The target was the polymerase beta nucleotidyltransferase domain-containing protein of Thermodesulforhabdus norvegica.

Its sequence: MDKERGLQAAIDILKERGAKRIVLFGSTAKGTHGRHSDIDLACEGIPPAQFFKVLGELLFTTGESIDLVDMREVKGTLRRRIEREGVLLYETK

The starting nanobody, numbered sequentially along the chain: QVQLVESGGGLVQPGRSLRLSCAASGYTLSLYIVAWYRQAPGKQRELVASILIDGETNYADSVKGRFTISRDNGKNTVYLQMNSLKPEDTAVYYCNVVLEDYWGQGTQVTVSS

Predicted structure:
Amino acid sequence: MDKERGLQAAIDILKERGAKRIVLFGSTAKGTHGRHSDIDLACEGIPPAQFFKVLGELLFTTGESIDLVDMREVKGTLRRRIEREGVLLYETK
Amino acid sequence: QVQLVESGGGLVQPGRSLRLSCAASGYTLSLYIVAWYRQAPGKQRELVASILIDGETNYADSVKGRFTISRDNGKNTVYLQMNSLKPEDTAVYYCNVVLEDYWGQGTQVTVSS
Repeated sequence: MDKERGLQAAIDILKERGAKRIVLFGSTAKGTHGRHSDIDLACEGIPPAQFFKVLGELLFTTGESIDLVDMREVKGTLRRRIEREGVLLYETK
Repeated sequence: QVQLVESGGGLVQPGRSLRLSCAASGYTLSLYIVAWYRQAPGKQRELVASILIDGETNYADSVKGRFTISRDNGKNTVYLQMNSLKPEDTAVYYCNVVLEDYWGQGTQVTVSS
């Protein structure tokens, strides 16, 4: 099950690159397209200037189809969905 | 064929404890990210706790300090220890292998005097 190991690797990379909070959404959220959908991650703490580079590193290293969103840019219905239904994977103490 | 079976729910008085179990066939749970969710009547399903492949755990704010998620690899089982139960914890509890979107039938927890 390479997708599970890919997700763990993505978490490790995000932590190393400064993420302070990581949430998985989509797979357990309303509107999921099924078990073959992208891995949808929301994070906080990655500098905006590095966001695209970090996403590229996730895709290259894991080989998985990953969407990464910055919680500072998430608003409205999507923000509420992530906050209510997302799976918390990491948060700094 | 994969099956997840939750057990350990029941009716308990406030302040008491319960331990829920999530047993799996067809999965080695230590290779997956596993989460507990709950759904109260008239509410949307909400995350309670998660355990990662490396054993790291995360909790919803409403249960921090009271609930503990754990895994016993020898029994291929994930647990949710629920202490200091409150009426607000009343819900059907589900375990889920997060990326596979597999759900069991759930186990009812009712906290009432």

Every structure and outcome here was computed rather than measured, with each change judged from a predicted interface.

The first variant put asparagine in place of the nanobody's Asp54, in CDR2. Predicted binding moved neither up nor down, so the starting design remained the incumbent, the best so far. Asparagine still lay against the target's Gln8 and removed a negative charge near its Asp12. But the binder's Ile53 lost its hold on Gln8, which may have cancelled the benefit.

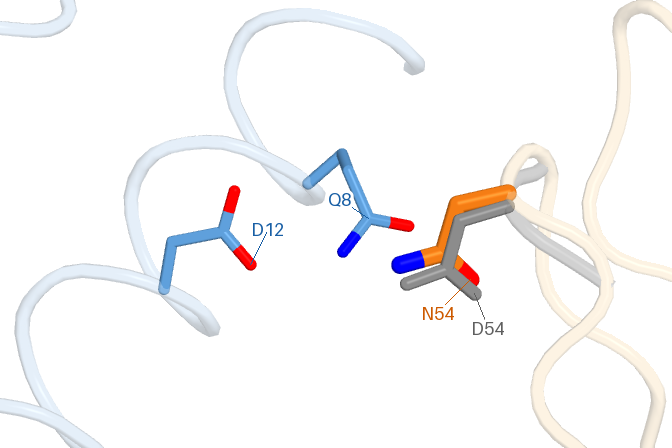
Asparagine (orange) in place of Asp54 (gray), with the target's Gln8 and Asp12 (blue). Throughout, dashed lines are the polar contacts of just the one model drawn; a bond that most other predictions lack is treated as absent in the text.

Next came isoleucine in place of Leu31, phenylalanine in place of Ser50 and serine in place of Leu99. Against the incumbent, this likely lost heavily on binding. No reliable complex emerged. Ser50, in CDR2, had hydrogen-bonded to the backbone of the target's Leu88, while Leu99, in CDR3, had rested against its Lys3, Glu4, Leu7 and Leu24. Either loss could have mattered.

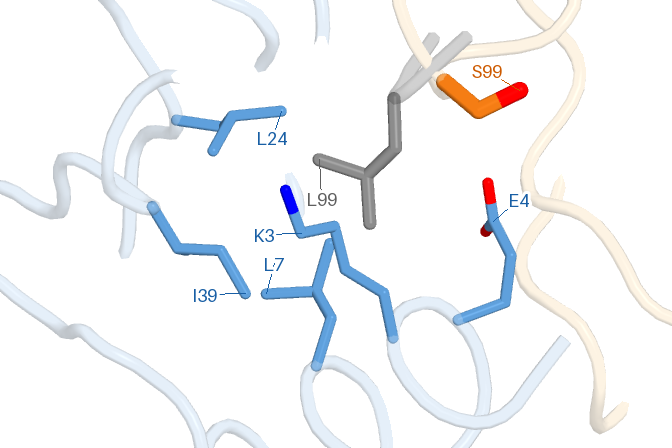
Serine in place of Leu99, overlaid on the earlier pose, with the target's Lys3, Glu4, Leu7 and Leu24.

With arginine in place of Ile53, histidine in place of Asn96 and asparagine in place of Leu99, the predicted outcome was a large loss. The binder's placement became uncertain. Asn96 had no lasting contact, but Ile53 had touched the target's Glu4 and Gln8, so two hydrophobic interface residues had turned polar at once.

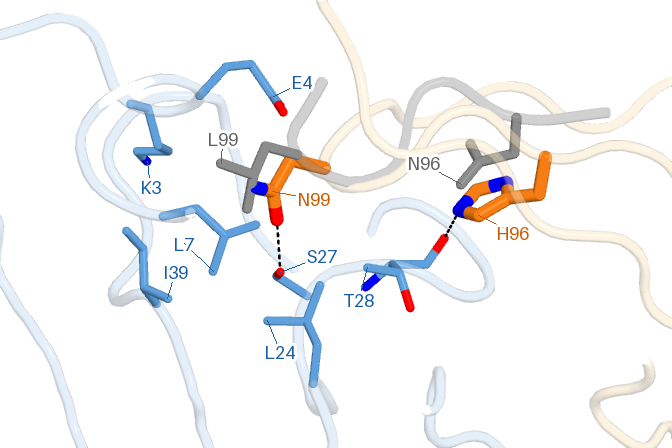
Asparagine in place of Leu99 and histidine in place of Asn96, with the target's Leu7, Leu24 and Thr28.

After tyrosine in place of Leu52 and serine in place of Asp54, modelled binding fell sharply. No trustworthy pose remained. Leu52 had nestled against the target's Ile11 and Leu89, a hydrophobic patch that perhaps could not accommodate a rigid ring, though the serine could also have contributed.

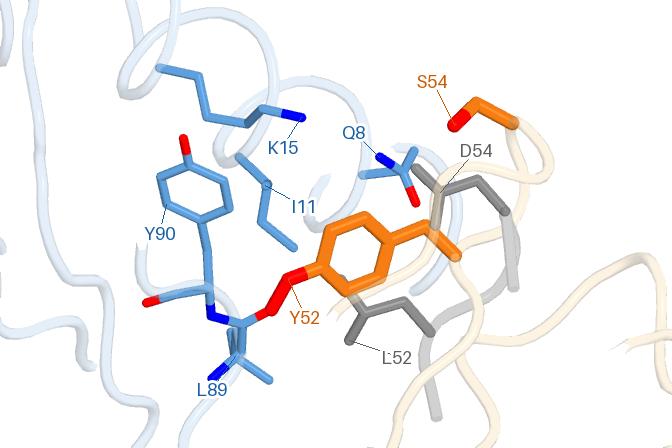
Tyrosine in place of Leu52 and serine in place of Asp54, with the target's Gln8, Ile11 and Leu89.

Another variant combined alanine in place of Leu31, leucine in place of Ile53 and arginine in place of Leu99. It likely bound far worse than the incumbent. The model could not place it with confidence. A charge where Leu99 had met the target's Leu7 and Leu24 was one plausible cause.

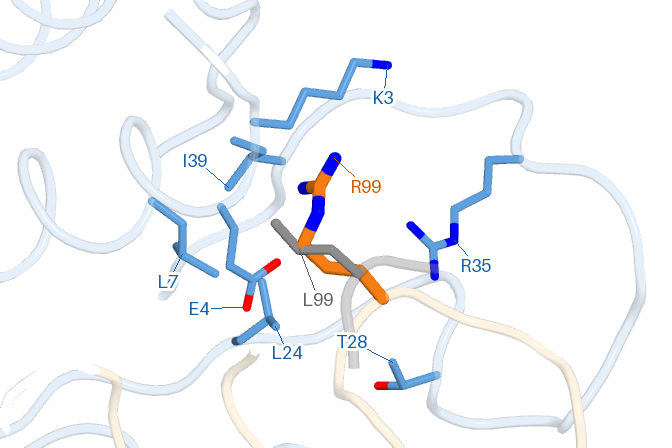
Arginine in place of Leu99, with the target's Glu4, Leu7 and Leu24.

For methionine in place of Tyr32, in CDR1, the predicted outcome was a wash, and the incumbent stayed. Tyrosine had touched the target's Met1 and Glu4, whereas methionine kept only Glu4. The ring was apparently dispensable.

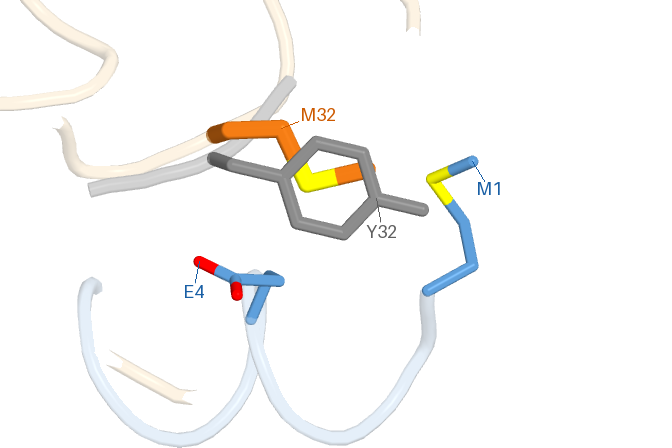
Methionine in place of Tyr32, with the target's Met1 and Glu4.

With asparagine in place of Leu31, also in CDR1, predicted binding rose sharply, and this variant became the incumbent. Leucine had only grazed the target's Glu4 and Arg5. Asparagine hydrogen-bonded to Arg5, and the framework's Tyr37 gained contact with the target's Val87. An amide probably suited this charged stretch of helix better than a hydrocarbon.

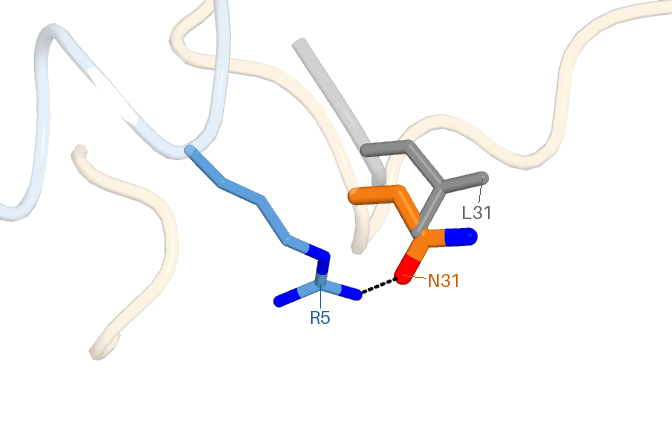
Asparagine in place of Leu31, with the target's Arg5.

Then came threonine in place of Ser50, threonine in place of Ile53 and isoleucine in place of Val98. Against the new incumbent, this likely lost badly on binding. No dependable pose was found. Threonine preserved the hydroxyl at 50 but added a branch, position 53 became more polar, and position 98 grew beside the target's Leu24. Their effects could not be separated.

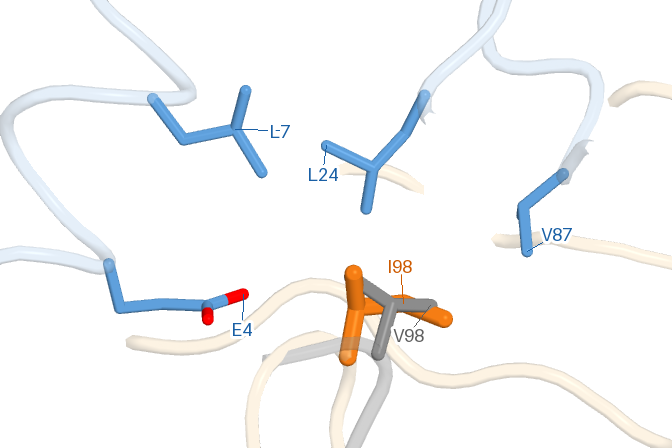
Isoleucine in place of Val98, with the target's Leu24 and Val87.

For phenylalanine in place of Asn58 and glutamate in place of Asp101, the computed outcome was a large loss. The complex was again uncertain. Asn58, in CDR2, had lain along the target's Leu88 and Leu89, hydrogen-bonding to the latter's backbone, and Asp101, in CDR3, had touched its Gly31. Either larger side chain might have caused crowding.

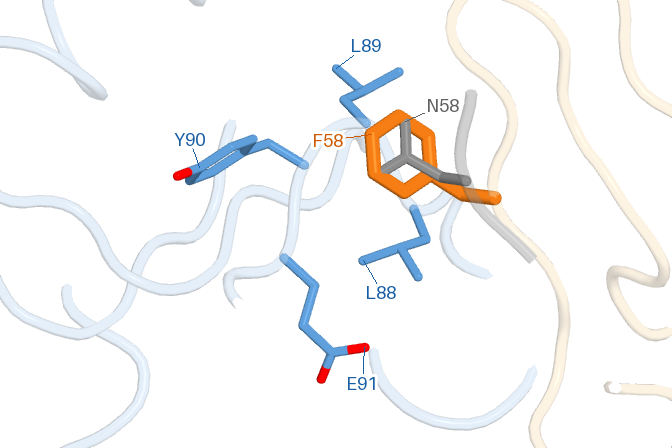
Phenylalanine in place of Asn58, with the target's Leu88 and Leu89.

With phenylalanine in place of Ile33, proline in place of Ser50 and arginine in place of Tyr59, modelled binding went down. In CDR1, Phe33 extended its packing from the target's Leu7 to Glu4, Gln8 and Ile11, while Arg59 made only glancing contact. Proline touched the target's Val87 but could not hydrogen-bond to Leu88. The binder's Asn31 and Asn58 lost their hydrogen bonds too, and these losses may have outweighed the added packing.

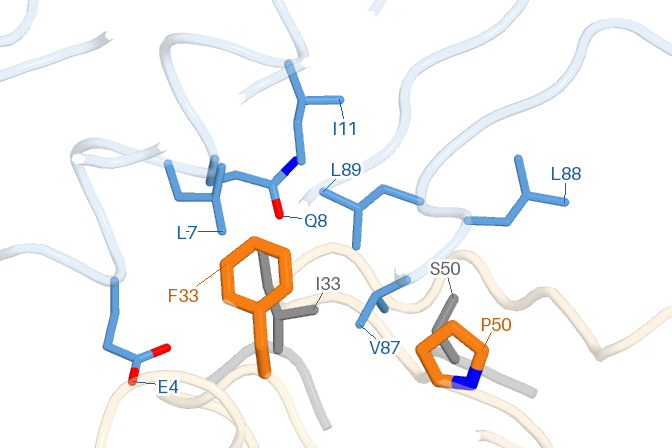
Phenylalanine in place of Ile33 and proline in place of Ser50, with the target's Leu7, Ile11, Val87 and Leu88.

Isoleucine in place of Leu52, glycine in place of Asn58 and tyrosine in place of Leu99 likely left binding far weaker than the incumbent's. No credible pose resulted. Both leucines had met hydrophobic target residues, so their shape may have mattered, but the side chain at 58 had vanished as well.

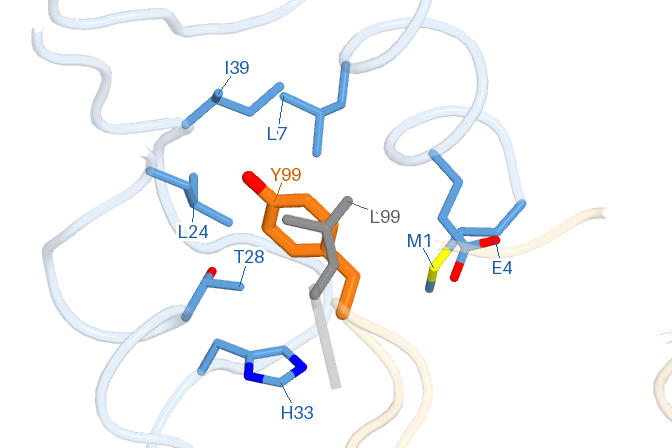
Tyrosine in place of Leu99, with the target's Leu7, Leu24 and Thr28.

Asparagine in place of Asp54 returned, now alongside Asn31, and the predicted outcome was a loss. It touched the target's Gln8 and removed the like charge near Asp12, but the binder's Tyr37, Glu56 and Val98 let go of the target's Val87, Tyr90 and Leu24, respectively. Easing an apparent repulsion had helped in neither background.

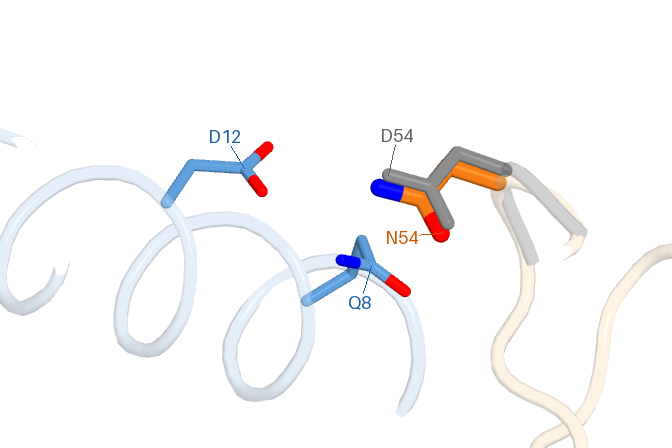
Asparagine in place of Asp54, with the target's Gln8 and Asp12.

With lysine in place of Tyr32, phenylalanine in place of Ile33 and alanine in place of Asn58, predicted binding moved upward, and all three joined the incumbent. Lys32 lay against the target's Glu4, Phe33 covered its Glu4, Leu7, Gln8 and Ile11, and Ala58 still touched its Leu88 and Leu89. The hydrogen bonds from binder positions 31, 33 and 58 disappeared. Broader packing may have compensated, though no replacement could be credited alone.

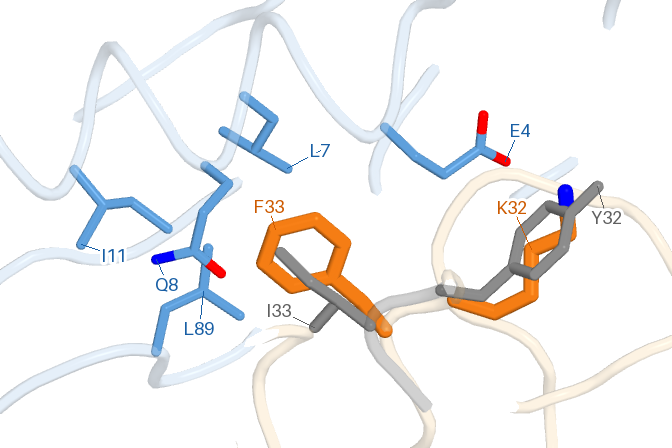
Phenylalanine in place of Ile33 and lysine in place of Tyr32, with the target's Glu4, Leu7, Gln8 and Ile11.

Next were glycine in place of Glu56 and aspartate in place of Glu100. This pair likely won on binding, and it was carried forward. Glycine, in CDR2, gave up a salt bridge to the target's Lys15 and contact with its Tyr90, while Asp100, in CDR3, remained near its like-charged Glu4. Those contacts did not explain the gain, although in this design the binder's Lys32 formed a salt bridge with Glu4 and its Asp54 hydrogen-bonded to Gln8.

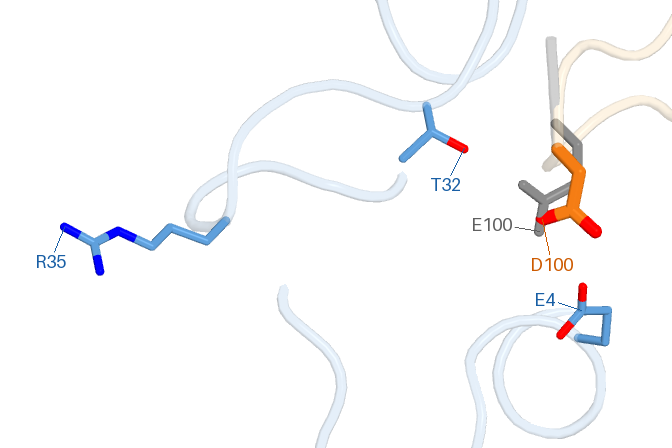
Aspartate in place of Glu100, with the target's Glu4, Thr32 and Arg35.

For phenylalanine in place of Leu52 and glutamate in place of Asp100, the modelled outcome was a large loss. The ring kept the target's Leu89 but lost Ile11, and Glu100 still sat near its Glu4. Despite some new contacts, the binder lost the Lys32 salt bridge and the backbone hydrogen bonds from Ile53 and Asp54 to the target's Gln8. The ring may have displaced CDR2, though the glutamate could share the blame.

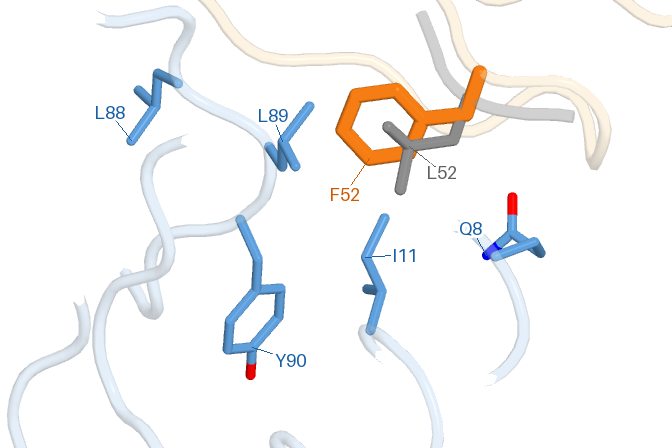
Phenylalanine in place of Leu52, with the target's Gln8, Ile11 and Leu89.

With isoleucine in place of Ser50, predicted binding dropped steeply. The hydrogen bond to the target's Leu88 vanished, isoleucine scarcely reached Leu89, and the pose shifted. The binder gained contacts through Phe33 and Tyr37, but its Lys32, Leu47 and Leu52 lost their links to the target's Glu4, Leu88 and Ile11, respectively. This lone replacement suggested that a small hydroxyl side chain helped hold the arrangement together.

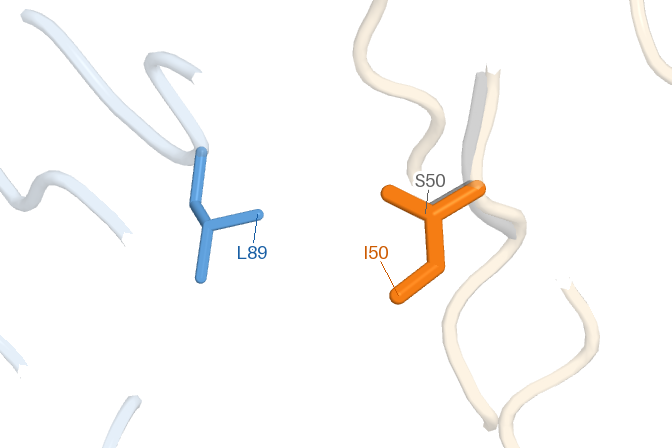
Isoleucine in place of Ser50, with the old binder overlaid on the new pose, beside the target's Leu89.

Leucine in place of Lys32, arginine in place of Ser50 and glutamine in place of Leu99 likely lost heavily to the incumbent on binding. The model settled on no reliable pose. The variant had removed a salt bridge, the serine hydroxyl and a hydrophobic contact together, and any of these might have been responsible.

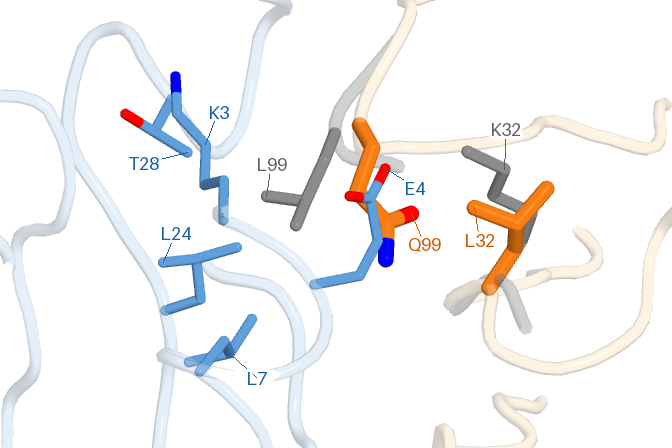
Glutamine in place of Leu99 and leucine in place of Lys32, overlaid on the earlier pose, with the target's Lys3, Glu4 and Leu7.

For isoleucine in place of Tyr59 and tryptophan in place of Leu99, the predicted outcome was a large loss. Position 59 still only brushed the target's Leu88. Tryptophan kept leucine's partners and added the target's Thr28 and Ile39, but the binder's Val98 lost the target's Val87. The bulky ring may have unsettled CDR3 despite reaching further.

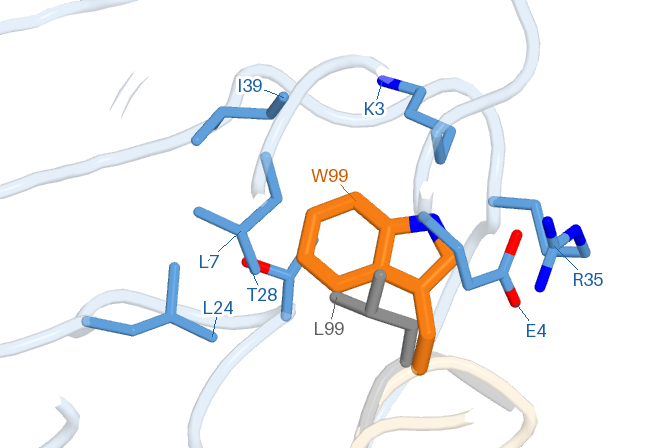
Tryptophan in place of Leu99, with the target's Leu7, Thr28 and Ile39.

The best design overall carried Asn31, Lys32, Phe33, Gly56, Ala58 and Asp100. Its interface was modelled with confidence, and its predicted binding far exceeded the starting design's.

Its sequence: QVQLVESGGGLVQPGRSLRLSCAASGYTLSNKFVAWYRQAPGKQRELVASILIDGGTAYADSVKGRFTISRDNGKNTVYLQMNSLKPEDTAVYYCNVVLDDYWGQGTQVTVSS

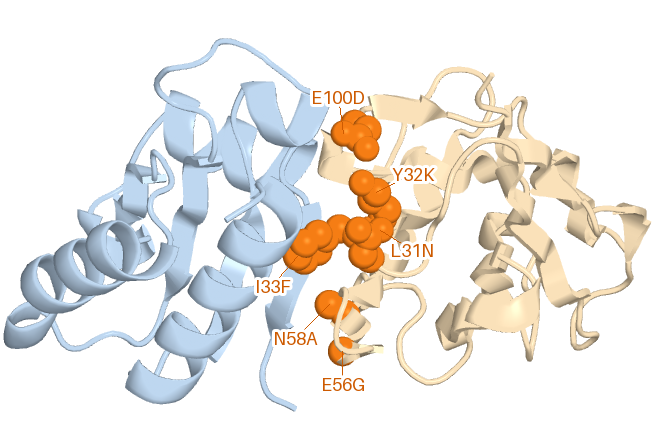
The final complex, with the target pale blue, the binder pale orange and the side chains that differ from the start as orange spheres.

The predictions favored a binder spanning two parts of the target, the helix from Lys3 to Ile11 and the strand from Val87 to Glu91. Along the helix, they favored a small amide at binder position 31, though its hydrogen bond did not persist, and hydrophobic packing from Phe33, Ile53 and Leu99. Lys32 supplied a positive charge for the target's Glu4, and Asp54 hydrogen-bonded to its Gln8.

Along the strand, they favored the binder's small Ser50 for a hydrogen bond to the target's backbone, with Leu47, Ala58 and Val98 providing nonpolar contact and Lys64 pairing with the target's Glu91. The binder's Leu52 bridged helix and strand.

The predictions argued against replacing Ser50, neutralizing Asp54, putting a ring at 52, or exchanging Leu99 for polar or aromatic residues, although positions 52 and 99 were only ever changed alongside others. Throughout, they seemed to favor a good fit to both surfaces over simply adding contacts.